The starting design is an antibody Fv, with a heavy chain (HC) and a light chain (LC), modelled against human RNA-binding protein 26 (RBM26).

Target sequence: TKLELRKVPPELNNISKLNEHFSRFGTLVNLQVAYNGDPEGALIQFATYEEAKKAISSTEAVLNNRFIKVYWHRE

Starting design: VH: QVQLQESGAGLVKPSETLSLTCGVAGGSFSNYYWSWIRQPPGKGLEWIGEIYHSGSTNYNPSLKSRVTISVDTSKSQFSLKLSSVTAADTAVYYCARSPYYSYSDTSWFDYWGQGTLVTVSS VL: DIQMTQSPSILSASVGDRVTITCRASQSIDSWLAWYQQKPGKAPTLVIYDASSLESGVPSRFSGTESGTEFTLTISSLQPDDFATYYCQQYDAYPLTFGQGTKLEIK

Folding the sequences together gives this model.
């Protein structure tokens, strides 16, 4: 399922950085930077719900920036 | 009920390294950011940097080349080293805690130590 | 860096007065702002978080509001215990930054 990121600094909001961080939680099937026209936004889609749940439940800050926020994506 | 206490030398010579330790009693050490904040006498507050229990750090760019913050989770302690000090580094140094949740901003400082004055003088 | 500018630098007031202290951010910080009270020789203590939420144990005469990039701390009826220096702090982005402080003095 899908996670949405907000407040990603533009210099970190790229495929390589996001893949590096999120692939440790599972298999990524979709990864979009600047999601929905927001240069600080991103969409991360895992192959399974359990992988997405593991990622959003992590106590480690995304890309070592505690101001990056992670939400369940709502269609 | 969490208590934070700074300790270390109160007098440091110019060009040497300022070294402080913050002991944390009560509450969980995990899942919080642990910060150092300083206040020169009669002046305002400056955030120096922070450390997570995992060892991950973020530093104020104004001090980044001279600052090292480290953590010893087994002792519930974290420390500050500030190298190459000058008189401008004379300040009361506070340690402080802020909670962290990935789904919300919770980056205020809810607990502070009492502060310790460090004077940089020959 | 997000600069936080407080006004006034010094405010003289009497017990019972309504006082306001203003903090302006150099850019939008949403509601990610805290207010601290600091008495001489003591560490700061949290008064308001998330711009308007009152910390537990803080008297209800304290309140916070926001409008755009301006944030206001109000004390509705000043008490002797309220004479202190007040700081705002933003937590929207690194580095964490504080306002320069407002000293609230007894007239």
């Amino acid at each position: 399922t899908k996670l949405e990121l907000r407040k990603v600094p533009p210099e970190l909001n790229n495929i390589s950085k996001l893949n590096e961080h999120f692939s440790r939680f599972g298999t990524l099937v979709n990864l979009q930077v600047a999601y929905n026209g927001d240069p600080e936004g991103a969409l991360i889609q895992f192959a399974t719900y359990e992988e997405a749940k593991k990622a959003i439940s992590s106590t480690e800050a995304v890309l070592n920036n505690r101001f990056i926020k992670v939400y369940w994506h709502r269609e | 009920q969490v208590q934070l206490q700074e300790s270390g030398a109160g007098l440091v010579k110019p060009s040497e390294t300022l070294s402080l330790t913050c002991g944390v009693a009560g509450g969980s050490f995990s899942n919080y950011y642990w910060s150092w904040i300083r206040q020169p006498p009669g002046k305002g507050l400056e955030w120096i940097g922070e450390i997570y229990h995992s060892g991950s750090t973020n530093y104020n760019p104004s001090l980044k080349s001279r600052v090292t913050i480290s953590v010893d989770t087994s002792k519930s302690q974290f420390s500050l080293k500030l190298s190459s000090v000058t008189a401008a580094d004379t300040a009361v140094y506070y340690c402080a805690r802020s909670p962290y949740y990935s789904y919300s901003d919770t980056s205020w400082f809810d607990y502070w130590g009492q502060g310790t004055l460090v004077t940089v003088s020959s | 860096d997000i600069q936080m500018t407080q006004s006034p630098s010094i405010l003289s007031a009497s017990v019972g007065d309504r006082v306001t202290i203003t903090c302006r951010a150099s850019q939008s910080i949403d509601s990610w702002l805290a207010w601290y009270q600091q008495k001489p020789g003591k560490a700061p203590t949290l008064v308001i978080y998330d711009a308007s939420s009152l910390e537990s144990g803080v008297p209800s005469r304290f309140s916070g509001t926001e409008s755009g990039t301006e944030f206001t701390l109000t004390i509705s009826s000043l008490q002797p215990d309220d004479f202190a220096t007040y700081y705002c702090q933003q937590y929207d982005a690194y580095p964490l930054t504080f306002g320069q402080g407002t000293k609230l003095e007894i007239k």

Numbering runs sequentially along each chain. The binder sits mainly on a target loop, where HC Tyr33, Glu50, Ser98, Tyr100 and Ser107 surround target Arg66, and LC Tyr94 and Leu96 rest against target Phe67. HC Asp105 and LC Asp92 pair with nearby target lysines. All structures and outcomes here are computed, and none has been checked by experiment.

Each mutant is compared with the reference, the best design so far.

## Mutant 1: LC A93H

What does histidine do at this CDR-L3 position?

Result: A93H is predicted to be tolerated, and the reference stays. Alanine grazes target Phe67, while histidine also brushes target Glu40. Elsewhere, a hydrogen bond to target Asn64 appears and one to Lys7 disappears.

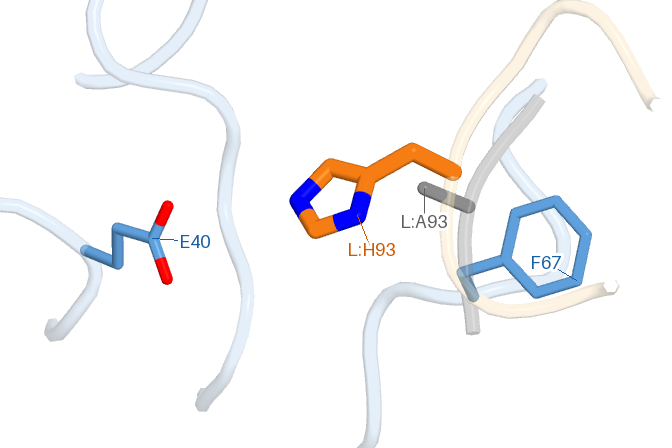
LC A93H, with the old side chain gray, the new one orange, and target Glu40 and Phe67 blue. Here and below, any dashes link polar atoms that lie close in one sampled model; some don't hold up in repeat predictions, and the text doesn't count them.

## Mutant 2: LC unchanged, HC E50R

What follows from reversing this CDR-H2 charge?

Result: E50R is predicted to diminish binding sharply. Glutamate forms a salt bridge with target Arg66, whereas the mutant cannot be placed reliably. Replacing attraction with repulsion is the likely cause.

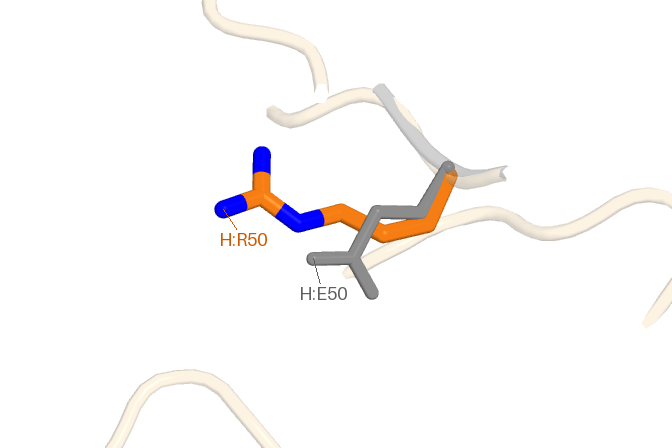
HC E50R, with the old binder laid onto the new pose and no target residue close enough to draw.

## Mutant 3: LC A93Q

How does glutamine compare with alanine?

Result: A93Q ranks about the same and is not kept. Like alanine, the longer, neutral side chain only skims target Phe67.

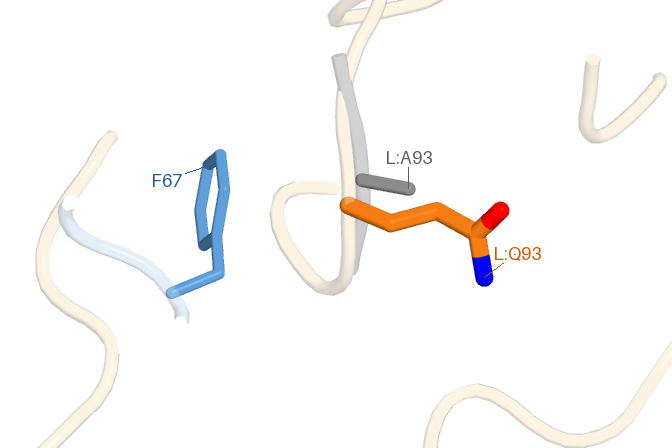
LC A93Q beside target Phe67.

## Mutant 4: LC A93R

What about arginine in the same place?

Result: A93R ranks better and becomes the reference. Arginine keeps alanine's faint contact with target Phe67 and just reaches target Glu40. Histidine reaches both without benefit, so arginine's positive charge near the glutamate may make the difference.

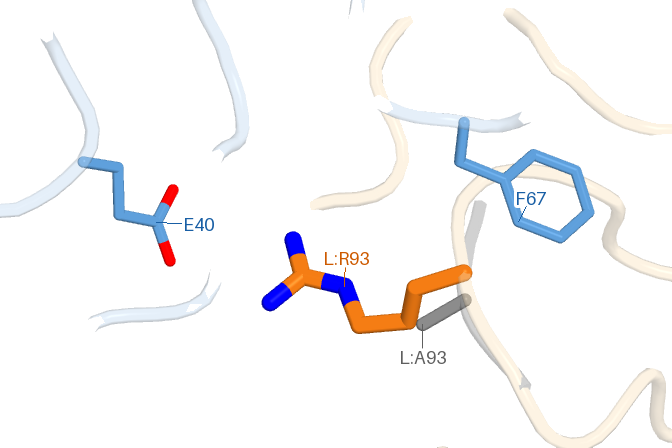
LC A93R with target Glu40 and Phe67.

## Mutant 5: HC Y33D

What happens when aspartate replaces this CDR-H1 tyrosine?

Result: Y33D is a far poorer predicted binder. The tyrosine lies against target Arg66, and with aspartate no dependable pose emerges. An opposite charge apparently cannot substitute for the ring's broad surface.

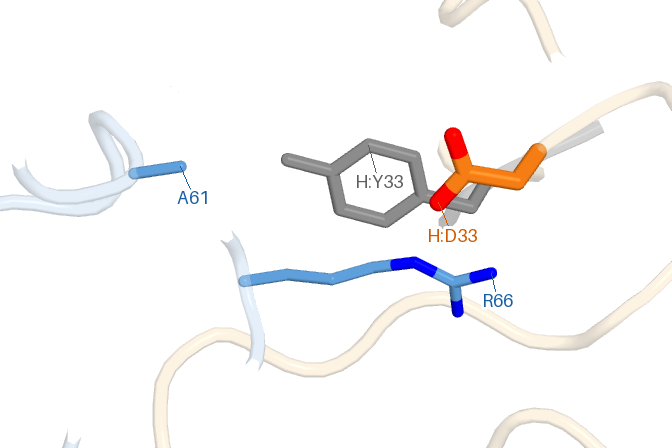
HC Y33D with target Ala61 and Arg66.

## Mutant 6: HC S104E

Does an acid at this CDR-H3 position change the ranking?

Result: S104E is predicted to leave binding about the same, so serine stays. Both residues hydrogen-bond to target Lys69 through their backbone, a contact that needs no particular side chain.

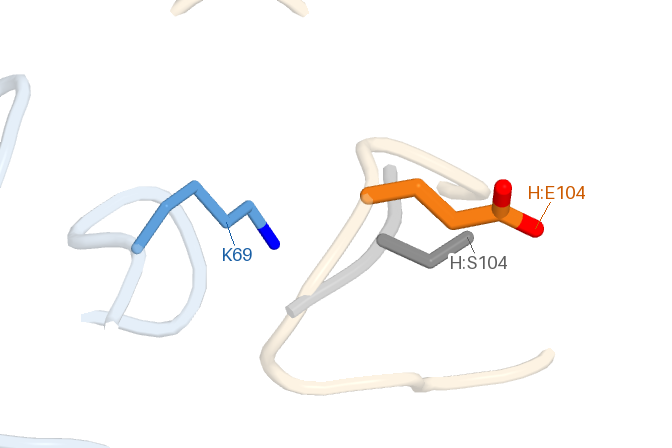
HC S104E beside target Lys69.

## Mutant 7: HC S104I

How does hydrophobic isoleucine fare there?

Result: S104I is predicted to be tolerated, without displacing the reference. The backbone bond to target Lys69 persists, and HC Ser54 gains a hydrogen bond to target Glu60 with no evident benefit.

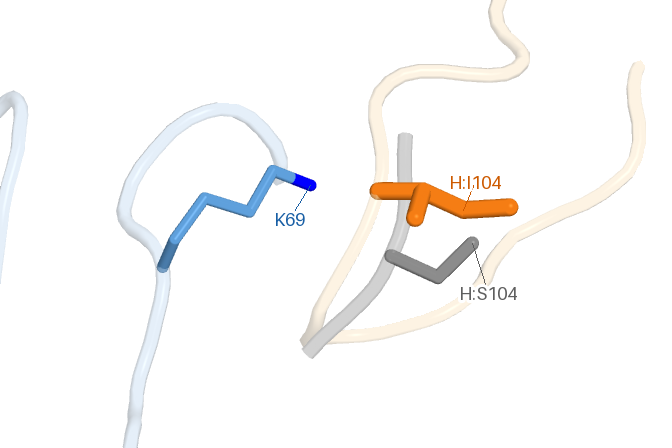
HC S104I beside target Lys69.

## Mutant 8: HC S104T

And what does threonine do?

Result: S104T is predicted to be advantageous and is carried forward. Packing against target Tyr71 replaces serine's backbone bond to target Lys69. Since isoleucine brings no gain, threonine's compact branched shape, perhaps with its hydroxyl, may be what suits the site.

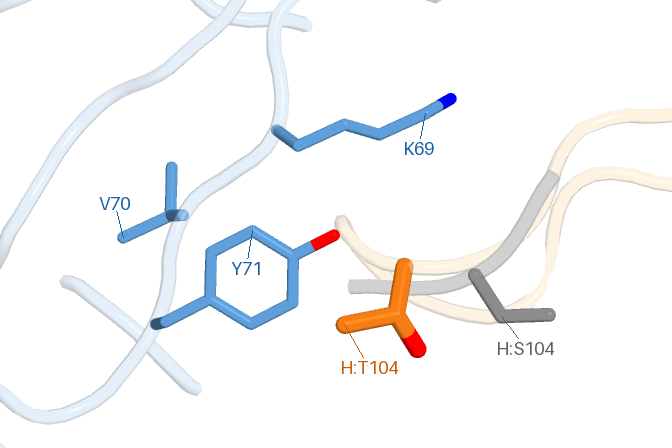
HC S104T with target Lys69, Val70 and Tyr71.

## Mutant 9: LC Y94L

What comes of exchanging this CDR-L3 tyrosine for leucine?

Result: Y94L ranks far worse. Tyrosine rests on target Asn65 and Phe67, while the leucine mutant has no trustworthy placement. This patch seems to need more than hydrophobicity, possibly the reach of a flat ring.

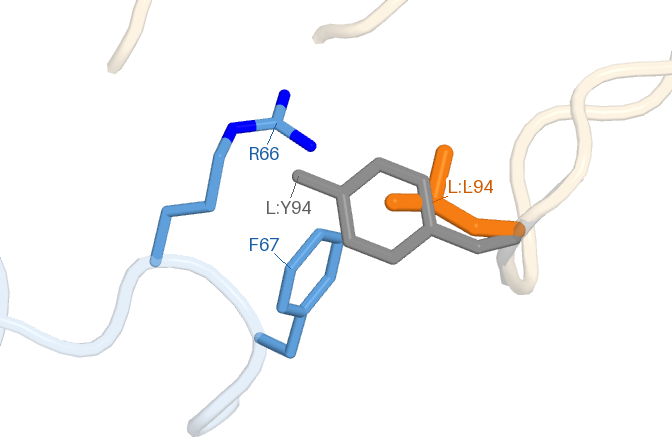
LC Y94L with target Arg66 and Phe67, the old binder laid onto the new pose.

## Mutant 10: HC N58L

How does leucine compare with asparagine in CDR-H2?

Result: N58L is predicted to be severely damaging. In the reference, asparagine hydrogen-bonds to the backbone of target Asn64. Leucine's similarly sized side chain cannot do so, which may explain why the mutant's pose is uncertain.

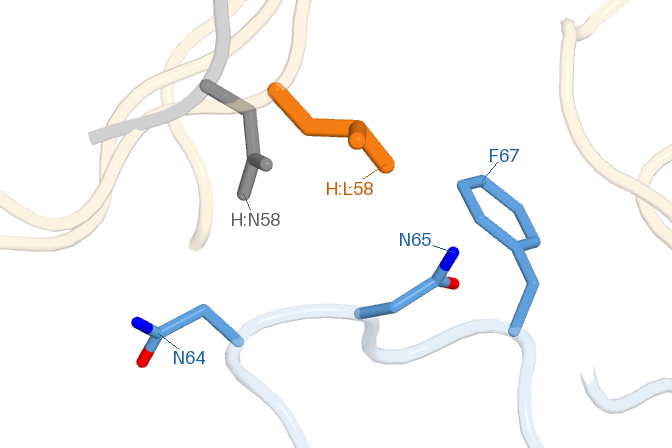
HC N58L with target Asn64, Asn65 and Phe67.

## Mutant 11: HC S107K

What is the effect of lysine at this CDR-H3 position?

Result: S107K is a poorer predicted binder. The reference serine only brushes target Arg66, and lysine finds no stable partner. The pose shifts, and HC Tyr100 loses its packing on Arg66, although new hydrogen bonds form elsewhere. Bulk or positive charge could be responsible.

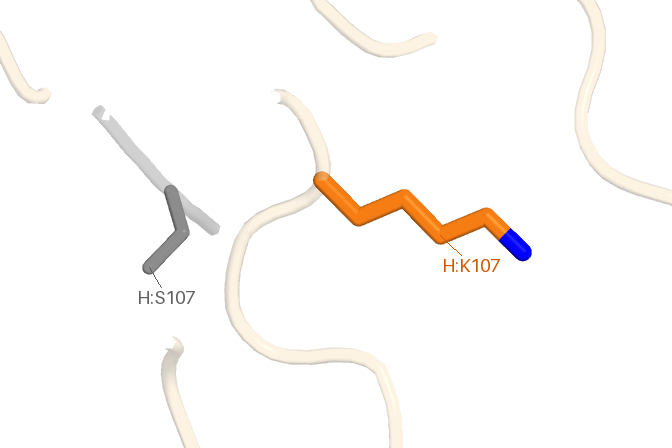
HC S107K, with the old binder laid onto the new pose and no target residue near enough to show.

## Mutant 12: HC S107G

What if that side chain is removed?

Result: S107G is predicted to boost binding greatly, giving a new reference. Glycine lightly touches target Phe67 as well as Arg66. Some CDR-H3 contacts are lost, but HC Asn31 and Ser98 gain hydrogen bonds to target Thr59 and Arg66, respectively. Extra room or backbone freedom may let the loop settle more favorably.

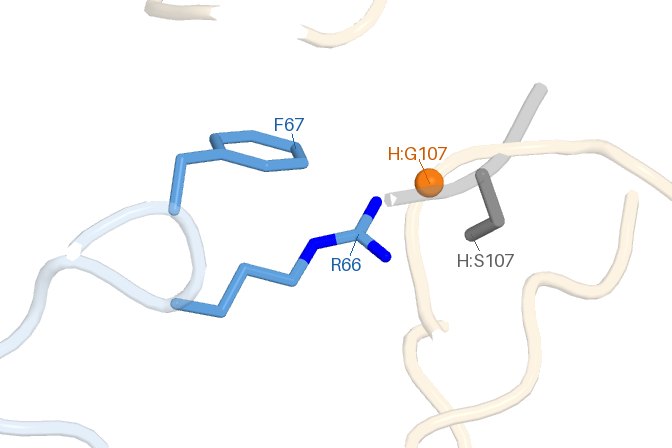
HC S107G with target Arg66 and Phe67.

## Mutant 13: LC D92F

How does a ring fare in place of this CDR-L3 acid?

Result: D92F ranks much worse. Aspartate makes a salt bridge with target Lys7. Phenylalanine still packs there and adds a backbone hydrogen bond, but these apparently cannot make up for the lost charge pair.

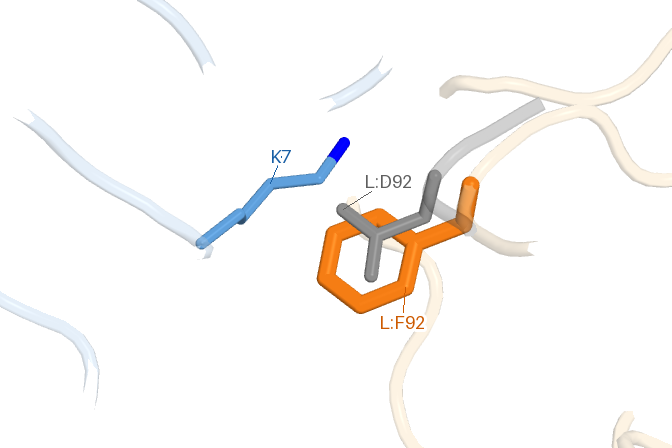
LC D92F beside target Lys7.

## Mutant 14: HC Y100F

What happens when this CDR-H3 tyrosine gives up its hydroxyl?

Result: Y100F is a better predicted binder, and the mutation is kept. The ring retains target Thr59, Ala61 and Arg66 and adds Glu60, while HC Tyr103 gains contacts with target Glu60, Ala61 and Lys69. The smaller ring may fit the target loop more snugly.

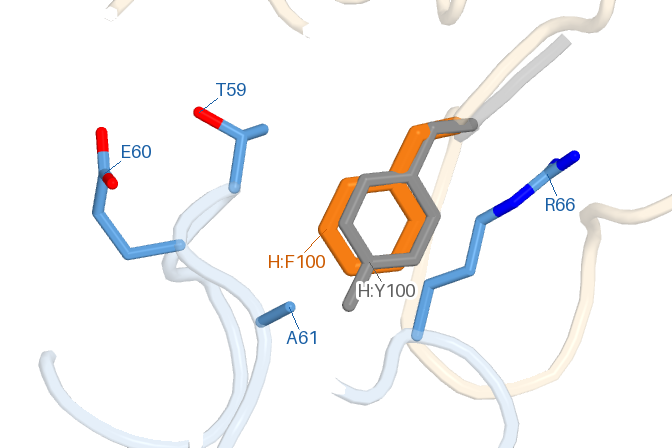
HC Y100F with target Thr59, Glu60, Ala61 and Arg66.

## Mutant 15: HC T106W

What does tryptophan do in place of this CDR-H3 threonine?

Result: T106W is predicted to diminish binding substantially. Threonine hydrogen-bonds to target Arg66 and packs against it and Phe67, whereas tryptophan merely grazes both. HC Ser98 also loses its bond to Arg66, suggesting that the large ring disturbs its neighbors.

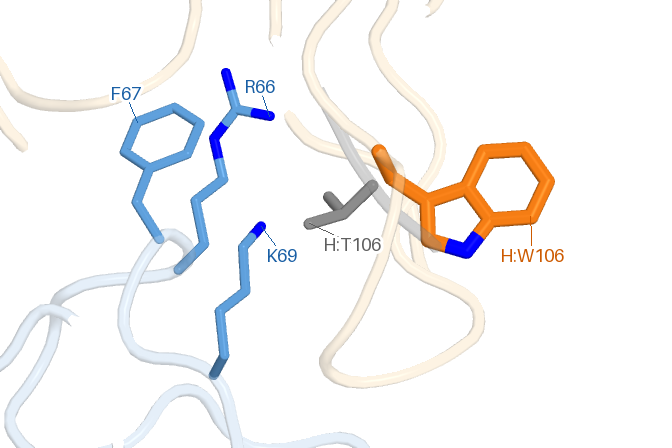
HC T106W with target Arg66, Phe67 and Lys69.

## The best design

Mutant 14 is the overall best and ranks far better than the start. It carries LC A93R with HC S104T, S107G and Y100F.

Final design: VH: QVQLQESGAGLVKPSETLSLTCGVAGGSFSNYYWSWIRQPPGKGLEWIGEIYHSGSTNYNPSLKSRVTISVDTSKSQFSLKLSSVTAADTAVYYCARSPFYSYTDTGWFDYWGQGTLVTVSS VL: DIQMTQSPSILSASVGDRVTITCRASQSIDSWLAWYQQKPGKAPTLVIYDASSLESGVPSRFSGTESGTEFTLTISSLQPDDFATYYCQQYDRYPLTFGQGTKLEIK

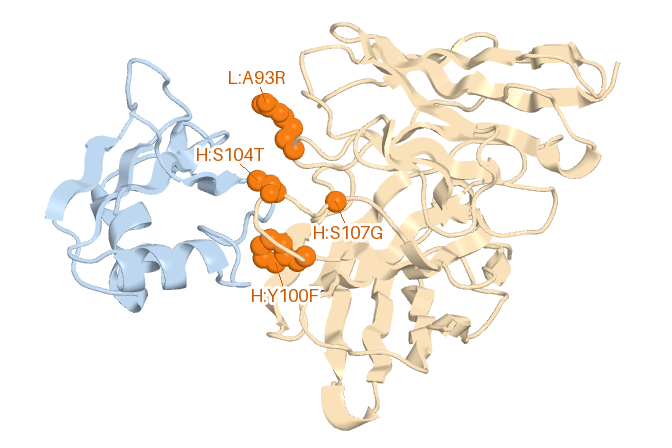
The final complex, with the target pale blue, the binder pale orange and the side chains that differ from the start as orange spheres.

## What this target wants

The final interface is confidently predicted and centers on target Arg66 and Phe67. Around Arg66, the predictions favor an acid at HC 50, aromatic rings at HC 33 and 100, and a small hydrogen-bonding residue at HC 106. Phe67 is covered by LC Tyr91, Tyr94 and Leu96. HC Asn58 bonds to the target backbone, and HC Tyr103 packs widely, though no mutant tests it.

At the edges, complementary charges are favored. LC Asp30 and Asp92 pair with target Lys7, and in the final model LC Arg93 forms a salt bridge with target Glu40 despite lying near Lys7. Within CDR-H3, the preferred residues are phenylalanine at 100, threonine at 104 and especially glycine at 107.

The predictions argue against arginine at HC 50, lysine at HC 107 and a bulky ring at HC 106. They also disfavor giving up the rings of HC Tyr33 and LC Tyr94, or trading HC Asn58 or LC Asp92 for hydrophobic residues.